Mutating a minibinder against an Acinetobacter phage gp6-like protein

The target is the phage gp6-like head-tail connector protein from Acinetobacter.

Target sequence: MSVLTISEAKSHQKIDDDDDSEILSKLESAELMAARFMGRYFYANEADKNAGLEEVANILNEAKTKANQFEENARNANDQEEREFYMNQAKQILYESRTEASMRINGVVINPVIRAGVLLTFGFLYETREATAELPVSAENTLFPFRINLGV

Starting binder sequence: SQIKSQIKTYRKIIKTYGADDDDGEGDEDEDEDLDALAAHIDKLKEDAAEEEVDEEEDAELKALVKAFAELRKRRQ

Folding the sequences together gives this model.
Amino acid sequence: MSVLTISEAKSHQKIDDDDDSEILSKLESAELMAARFMGRYFYANEADKNAGLEEVANILNEAKTKANQFEENARNANDQEEREFYMNQAKQILYESRTEASMRINGVVINPVIRAGVLLTFGFLYETREATAELPVSAENTLFPFRINLGV
Amino acid sequence: SQIKSQIKTYRKIIKTYGADDDDGEGDEDEDEDLDALAAHIDKLKEDAAEEEVDEEEDAELKALVKAFAELRKRRQ
């Protein structure tokens, strides 16, 4: 499910006849790429943002439970390689859960500038048809003012 | 009410961060998250003042603010 509508994406790229499921897939990818660039999920409205915040405690607690299971497996491991594997799995789950929590804690209600950045990203994905982890420079410049972790 | 729901949500988040057994390991990424949470709580305090919330909600808000201050103090 996307925050922007398929109609918005189609209007932006002047798409008349194409598969809606493929357009939706690229739109969802563009949204995730934009969110990851900013370090923030974005939402249609305040209610959706608040719903995201309500998930944070469960995300972190579930990750702690899984990490504890991996740590128990590590304590029962037969050799050092197996022990390190389970400890690394525990660390990975905790790191991933912290990222998901952080992006919700720093969430933002969408505005016209973020919308423009997502549409630029979508247009790039639609026209190039290449899988890439990088946003086009135009989208990065548009989204940059909303990016967290700019440091100093 | 929305204020009461937000108080409950923020208390749950604070509890989760406070339950870590992670002694001696500083986590600078969590400091940024706590700064963002502080901003949410400040906004909630402003909203509560404008709505003139009742005594129960005001008491719950004060408890939230105290719990957050205690969390920040432990991490200094």

All structures and binding effects here are model predictions, and experiments might show something different.

1. Y17→M/A36→I/H40→Y is predicted to bind far worse than the starting design. Originally, Y17 on the binder's first helix lies against target L60 and I105. On its second helix, A36 grazes target I105 and N106, and H40 hydrogen bonds to the backbone of target I105. The variant cannot be placed reliably on the target, so its contacts are unknown. Losing the ring at 17 and crowding the surface near 36 and 40 are both plausible causes. The starting design stays as the current lead.

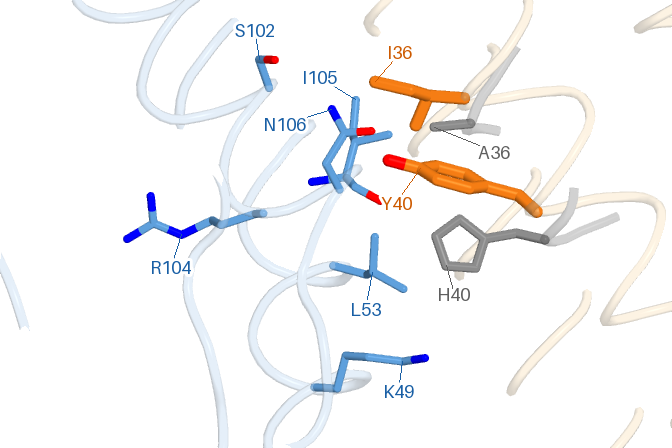
H40→Y and A36→I laid onto the earlier pose near target L53, I105 and N106, with old side chains gray, new ones orange and target residues blue. Here and below, any dashes link polar atoms that lie close in one sampled model; some don't hold up in repeat predictions, and the text doesn't count them.

2. I13→T is predicted to be very harmful. Binder I13, on the first helix, makes a hydrophobic contact with target V56, and with threonine there the model finds no convincing way to dock the binder. Threonine keeps the branched shape but is shorter and carries a hydroxyl, which suggests that this spot needs enough nonpolar bulk to cover the valine.

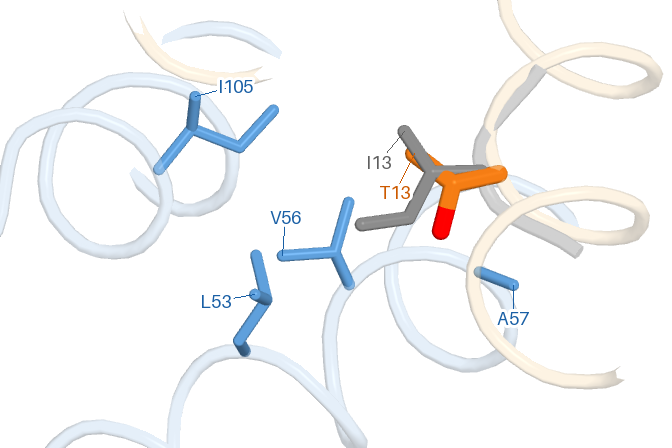
I13→T with target L53, V56, A57 and I105.

3. Y17→R/D20→V/L37→D is expected to be a much weaker binder. It removes the tyrosine resting on target L60 and I105, deletes the charge that pairs binder D20 with target K64, and puts an acid where binder L37 brushes target I105. No dependable binding mode emerges. New charges beside a greasy patch are probably costly, since they must shed water to be buried, but the missing salt bridge could matter too.

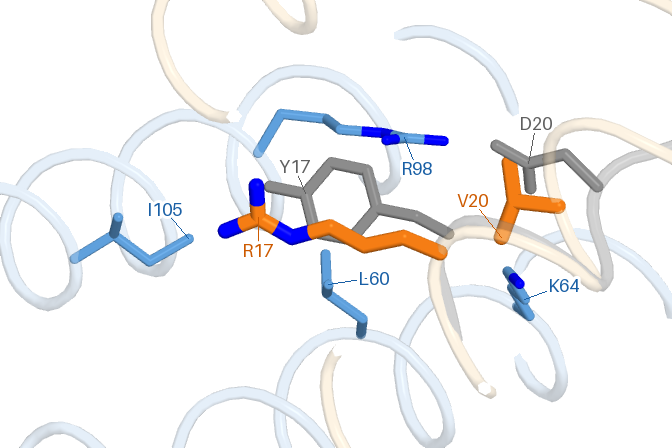
Y17→R and D20→V overlaid on the earlier pose, with target L60, K64, R98 and I105.

4. I13→V/E30→V/D33→E is predicted to impair binding severely. In the current lead, I13 meets target V56, E30 forms a salt bridge with target R98, and D33 hydrogen bonds to target S102 and N106. The variant's placement is too uncertain to say what survives. Two of the mutations look conservative, yet one carbon fewer can loosen packing and one more can misalign a carboxylate. None of the three can be singled out.

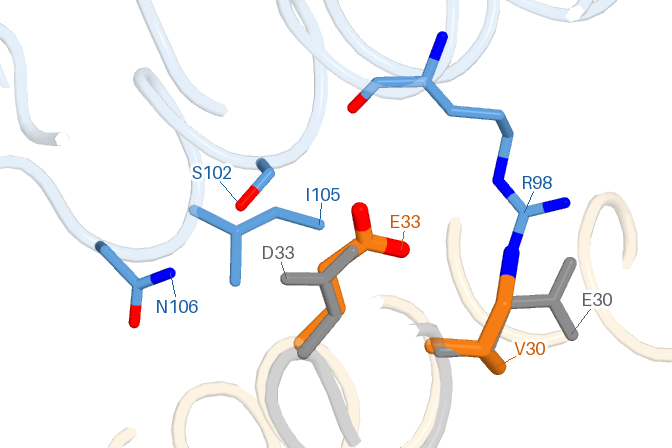
D33→E and E30→V beside target R98, S102, I105 and N106.

5. E32→S is predicted to improve binding. The glutamate, on the binder's second helix, only skims target N149, a loop residue, whereas serine makes a hydrogen bond to it. A short side chain likely holds its polar group at a better distance from the asparagine and has less flexibility to give up on binding. This variant becomes the current lead.

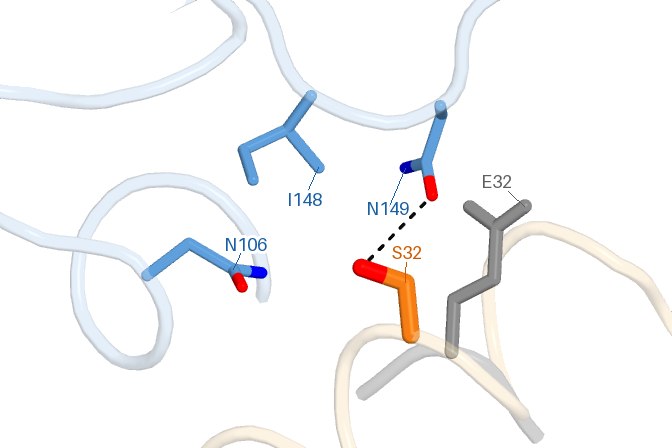
E32→S with target N106, I148 and N149.

6. Q2→F/S32→V/L37→R is predicted to bind much worse than the current lead. Binder Q2 and L37 have only glancing contacts, with target N50 and I105 respectively, while S32 supplies the hydrogen bond to target N149. The modelled complex is no longer trustworthy. Valine has no hydroxyl to make that bond, and arginine brings a charge close to a hydrophobic residue, so either may contribute.

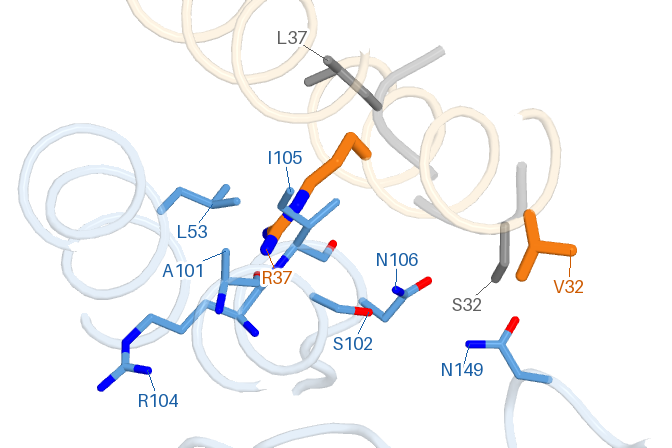
S32→V and L37→R superimposed on the earlier pose, near target S102, I105, N106 and N149.

7. T9→R/D29→L/D33→N is predicted to be strongly harmful. Binder R9 keeps the threonine's contacts with target L53 and E54 and even adds a salt bridge to the latter. However, binder L29 gives up the aspartate's hydrogen bond and packing with target N149. Binder N33 still bonds to target S102 and N106 but slips off target I105. A new salt bridge is evidently no guarantee of a net gain when other things change with it.

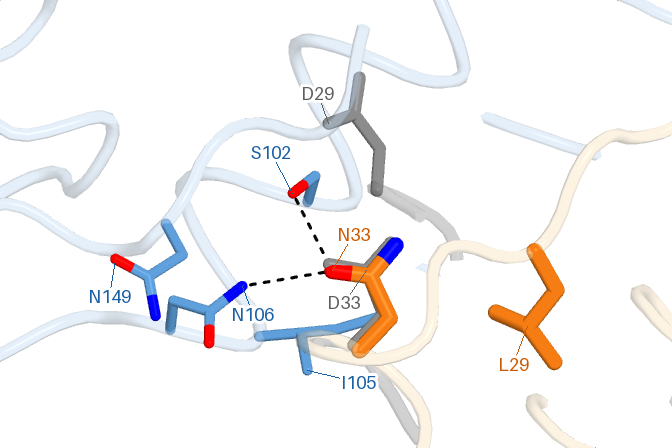
D33→N and D29→L with target S102, I105, N106 and N149.

8. E30→Q is predicted to be harmless, leaving binding about the same. Although binder E30 pairs with target R98 in the starting design, it has no lasting partner in the current lead, and glutamine makes only a faint contact with that arginine. The charge therefore seems dispensable in this background. With nothing gained, E30 stays.

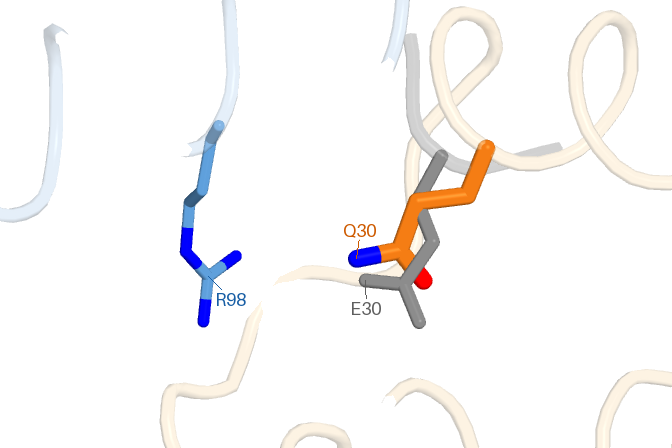
E30→Q next to target R98.

9. T9→H/D20→Q/D29→Q is expected to be a weaker binder. Binder H9 touches target E54 but loses target L53. Binder D20, which in the current lead forms a salt bridge with target R98, becomes a neutral hydrogen bonding partner for it, and position 29 switches its bond from target N149 to S102. Elsewhere, binder L37 settles against target I105 while binder Y17 leaves target L60. Thinner coverage of the two target leucines and the lost charge pair could each play a part.

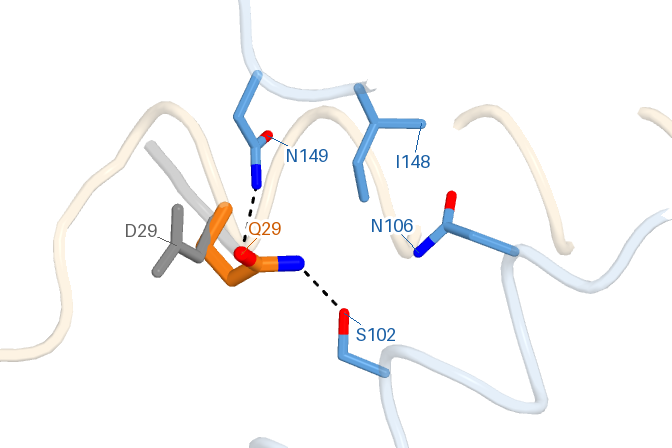
D29→Q among target S102, N106, I148 and N149.

10. T9→H alone is predicted to impair binding greatly. Again the histidine keeps target E54 and loses target L53, and new contacts from binder K12 to target A57 and binder L37 to target I105 do not compensate. Threonine's compact, methyl-bearing side chain probably fits against the leucine better than a polar ring does. The contacts do not explain why this mutation fares worse alone than in variant 9.

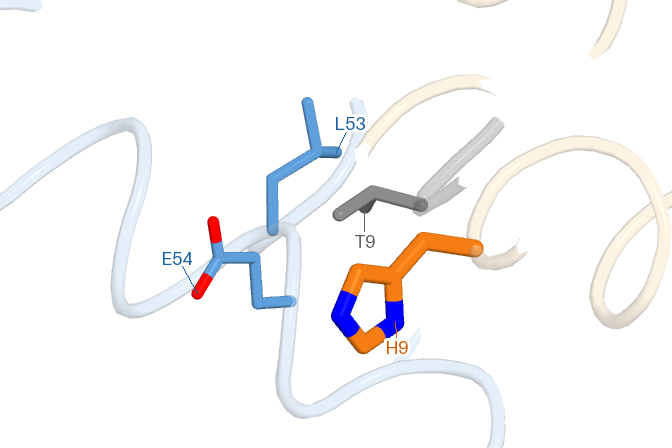
T9→H with target L53 and E54.

11. T16→S/D23→E/E25→L is predicted to bind better. On the first helix, binder S16 retains the threonine's contact with target L60 and, relative to the current lead, adds a hydrogen bond to target N61 and a backbone hydrogen bond to target K64. Binder loop residues E23 and L25 have no consistent partner, whereas D23 lightly touched target R98. Binder D33 also loses its contact with target I105. The bonds at 16 are the most visible explanation, though the loop could act indirectly. All three mutations are carried forward.

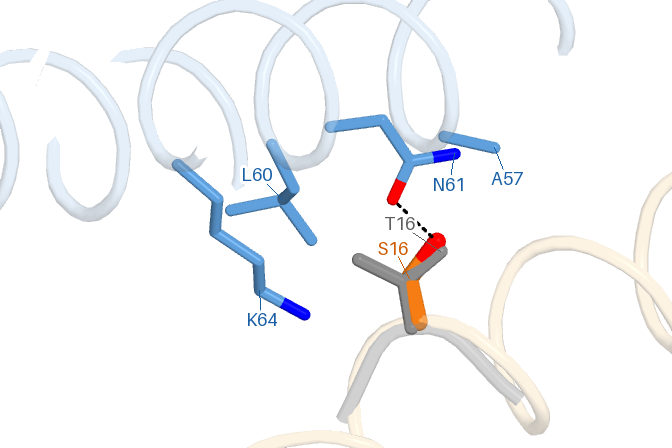
T16→S with target A57, L60, N61 and K64.

12. S32→N is predicted to make no real difference to binding. The serine's hydrogen bond to target N149 is replaced by one from asparagine to the backbone of the same residue. This position appears to accept either small, neutral polar side chain, provided it can bond to the target loop. The current lead keeps S32.

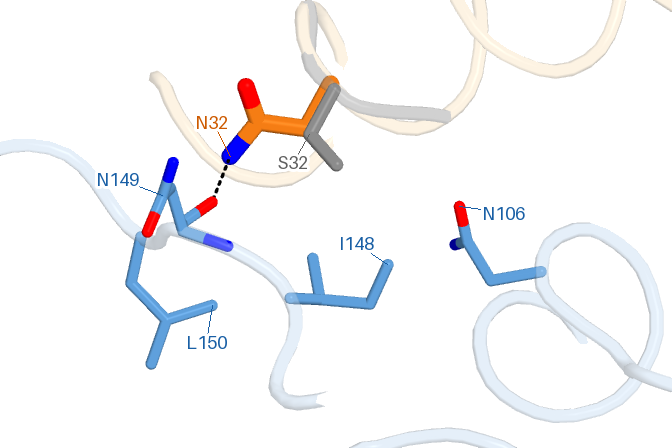
S32→N beside target N106, I148, N149 and L150.

13. K12→H/S16→L/L37→I is predicted to be harmful. Packing actually increases: binder H12 and I37 turn marginal contacts with target A57 and I105, respectively, into firmer ones, and binder L16 spreads over target A57, L60 and N61. But position 16 loses both its hydrogen bond to target N61 and its backbone bond to target K64. Leucine may be too long to let the helix sit close, although the other two mutations could share the blame.

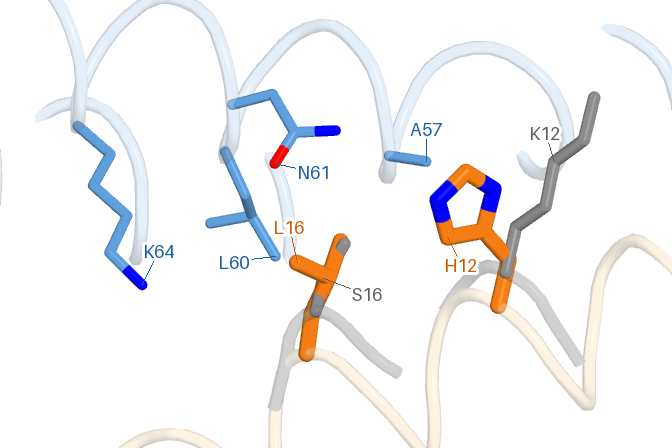
S16→L and K12→H with target A57, L60, N61 and K64.

14. S5→R/S16→V/K43→E is expected to be a stronger binder. Binder S5 hardly reaches target E54, whereas arginine lies along it and forms a salt bridge. Binder V16 gives up the hydrogen bond to target N61 but sits against target A57 and L60 and, unlike leucine, preserves the backbone bond to target K64. Binder position 43 does not engage the target before or after. The charge pair and the compact hydrophobic fit are both credible contributors, and this variant becomes the current lead.

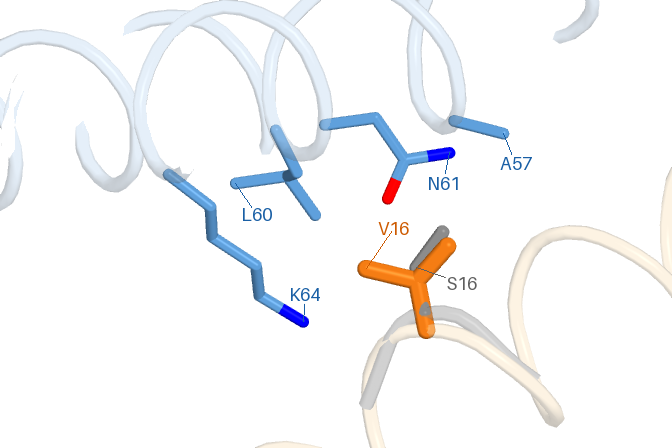
S16→V with target A57, L60, N61 and K64.

15. Q6→L/A19→F/L37→E is predicted to bind far worse. In the current lead these binder residues make only light contacts, with target N50, K64 and I105 respectively, and the variant has no reliable docked structure, so contacts explain little. As in variants 3 and 6, a charge replaces L37. That leucine may help hold the binder's own helices together, but it is never mutated alone.

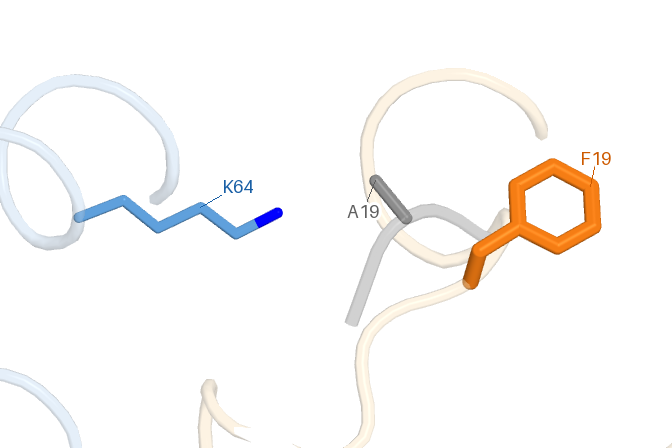
A19→F laid onto the earlier pose, beside target K64.

16. D29→E is predicted to be harmless but no help. In the current lead, binder D29 has lost its earlier hold on target N149, and the longer glutamate merely brushes target R98, T99, S102 and V152. Keeping the charge while adding only fleeting contacts fits a neutral result, and the mutation is not kept.

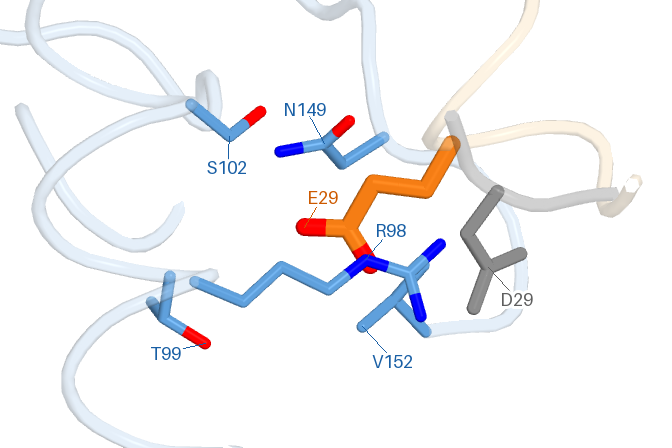
D29→E among target R98, T99, S102, N149 and V152.

17. Q6→S/A19→S/H40→A is predicted to impair binding sharply. Binder H40 leans on target L53 and hydrogen bonds to the backbone of target I105, and alanine does neither. Binder position 6 loses a faint contact with target N50, while 19 still grazes target K64. The binder also shifts: its Q2, Y10 and V16 pick up target N50, L53 and N61, respectively. In exchange, its R5 and Y17 stop packing against target E54 and I105, and its D33 loses the bond to target S102. Removing the histidine is the likeliest cause, though this variant does not isolate it.

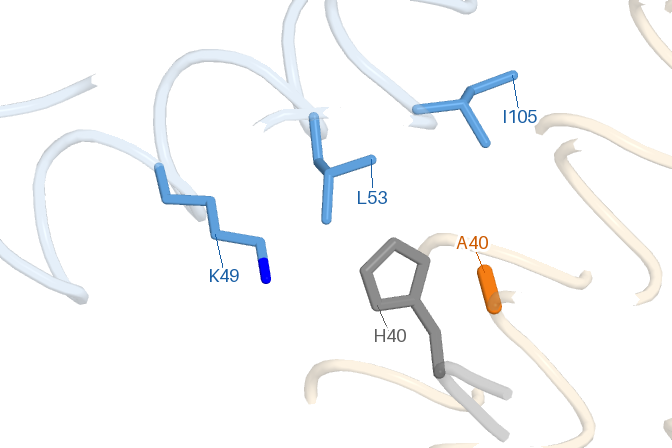
H40→A with target K49, L53 and I105.

18. T9→F/D33→N/A36→F is expected to be a far weaker binder. In the current lead, T9 contacts target L53 and E54, D33 bonds to target S102 and N106, and A36 nestles against target I105 and N106. The model cannot settle on a position for the variant. Large rings in place of small, closely fitted side chains probably keep the surfaces apart, and the lost charge at 33 may add to the damage.

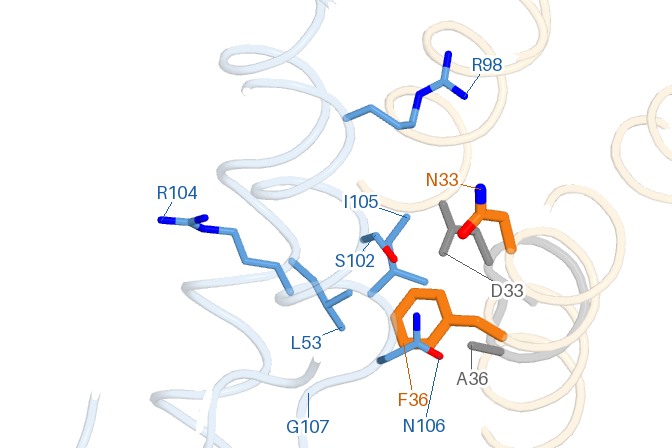
D33→N and A36→F overlaid on the earlier pose, near target R98, S102, I105 and N106.

The best design overall is variant 14, which is predicted to bind far better than the start and has a confidently modelled interface. Relative to the starting design it carries S5→R/T16→V/D23→E/E25→L/E32→S/K43→E.

Final binder sequence: SQIKRQIKTYRKIIKVYGADDDEGLGDEDEDSDLDALAAHIDELKEDAAEEEVDEEEDAELKALVKAFAELRKRRQ

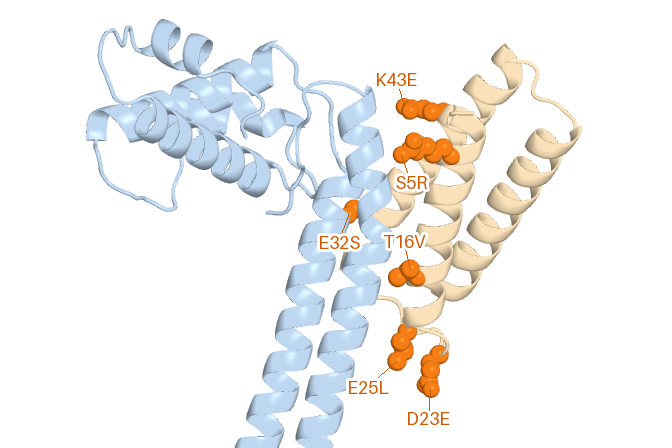
The whole final complex, with the target pale blue, the binder pale orange and the side chains that differ from the start as orange spheres.

The predictions favor a binder that covers the hydrophobic patch of target L53, V56, A57, L60 and I105 with closely fitting side chains. On the binder's first helix, that means compact T9 and nonpolar I13, each supported by a single mutation, along with aromatic Y17. Binder position 16 does best in designs with a small residue, serine or valine, that keeps the backbone bond to target K64. On the second helix, the favored arrangement has small A36 against target I105 and H40 bonding to that residue's backbone.

Around this patch, the predictions favor matched polar partners. Binder position 32 suits a small neutral side chain that hydrogen bonds to target N149, the only gain traced to a single mutation. The best design also pairs binder R5 with target E54, binder D20 with target K64 and R98, and binder D33 with target S102 and N106, although their separate contributions are untested. Binder E30 pairs with target R98 as well, but positions 29 and 30 each tolerate a conservative swap.

The predictions argue against threonine at binder position 13 and histidine at 9. With less certainty, because the mutations come in groups, they also disfavor bulky residues at 9, 16 and 36, a charge at 37, and replacing Y17, D20, D33 or H40.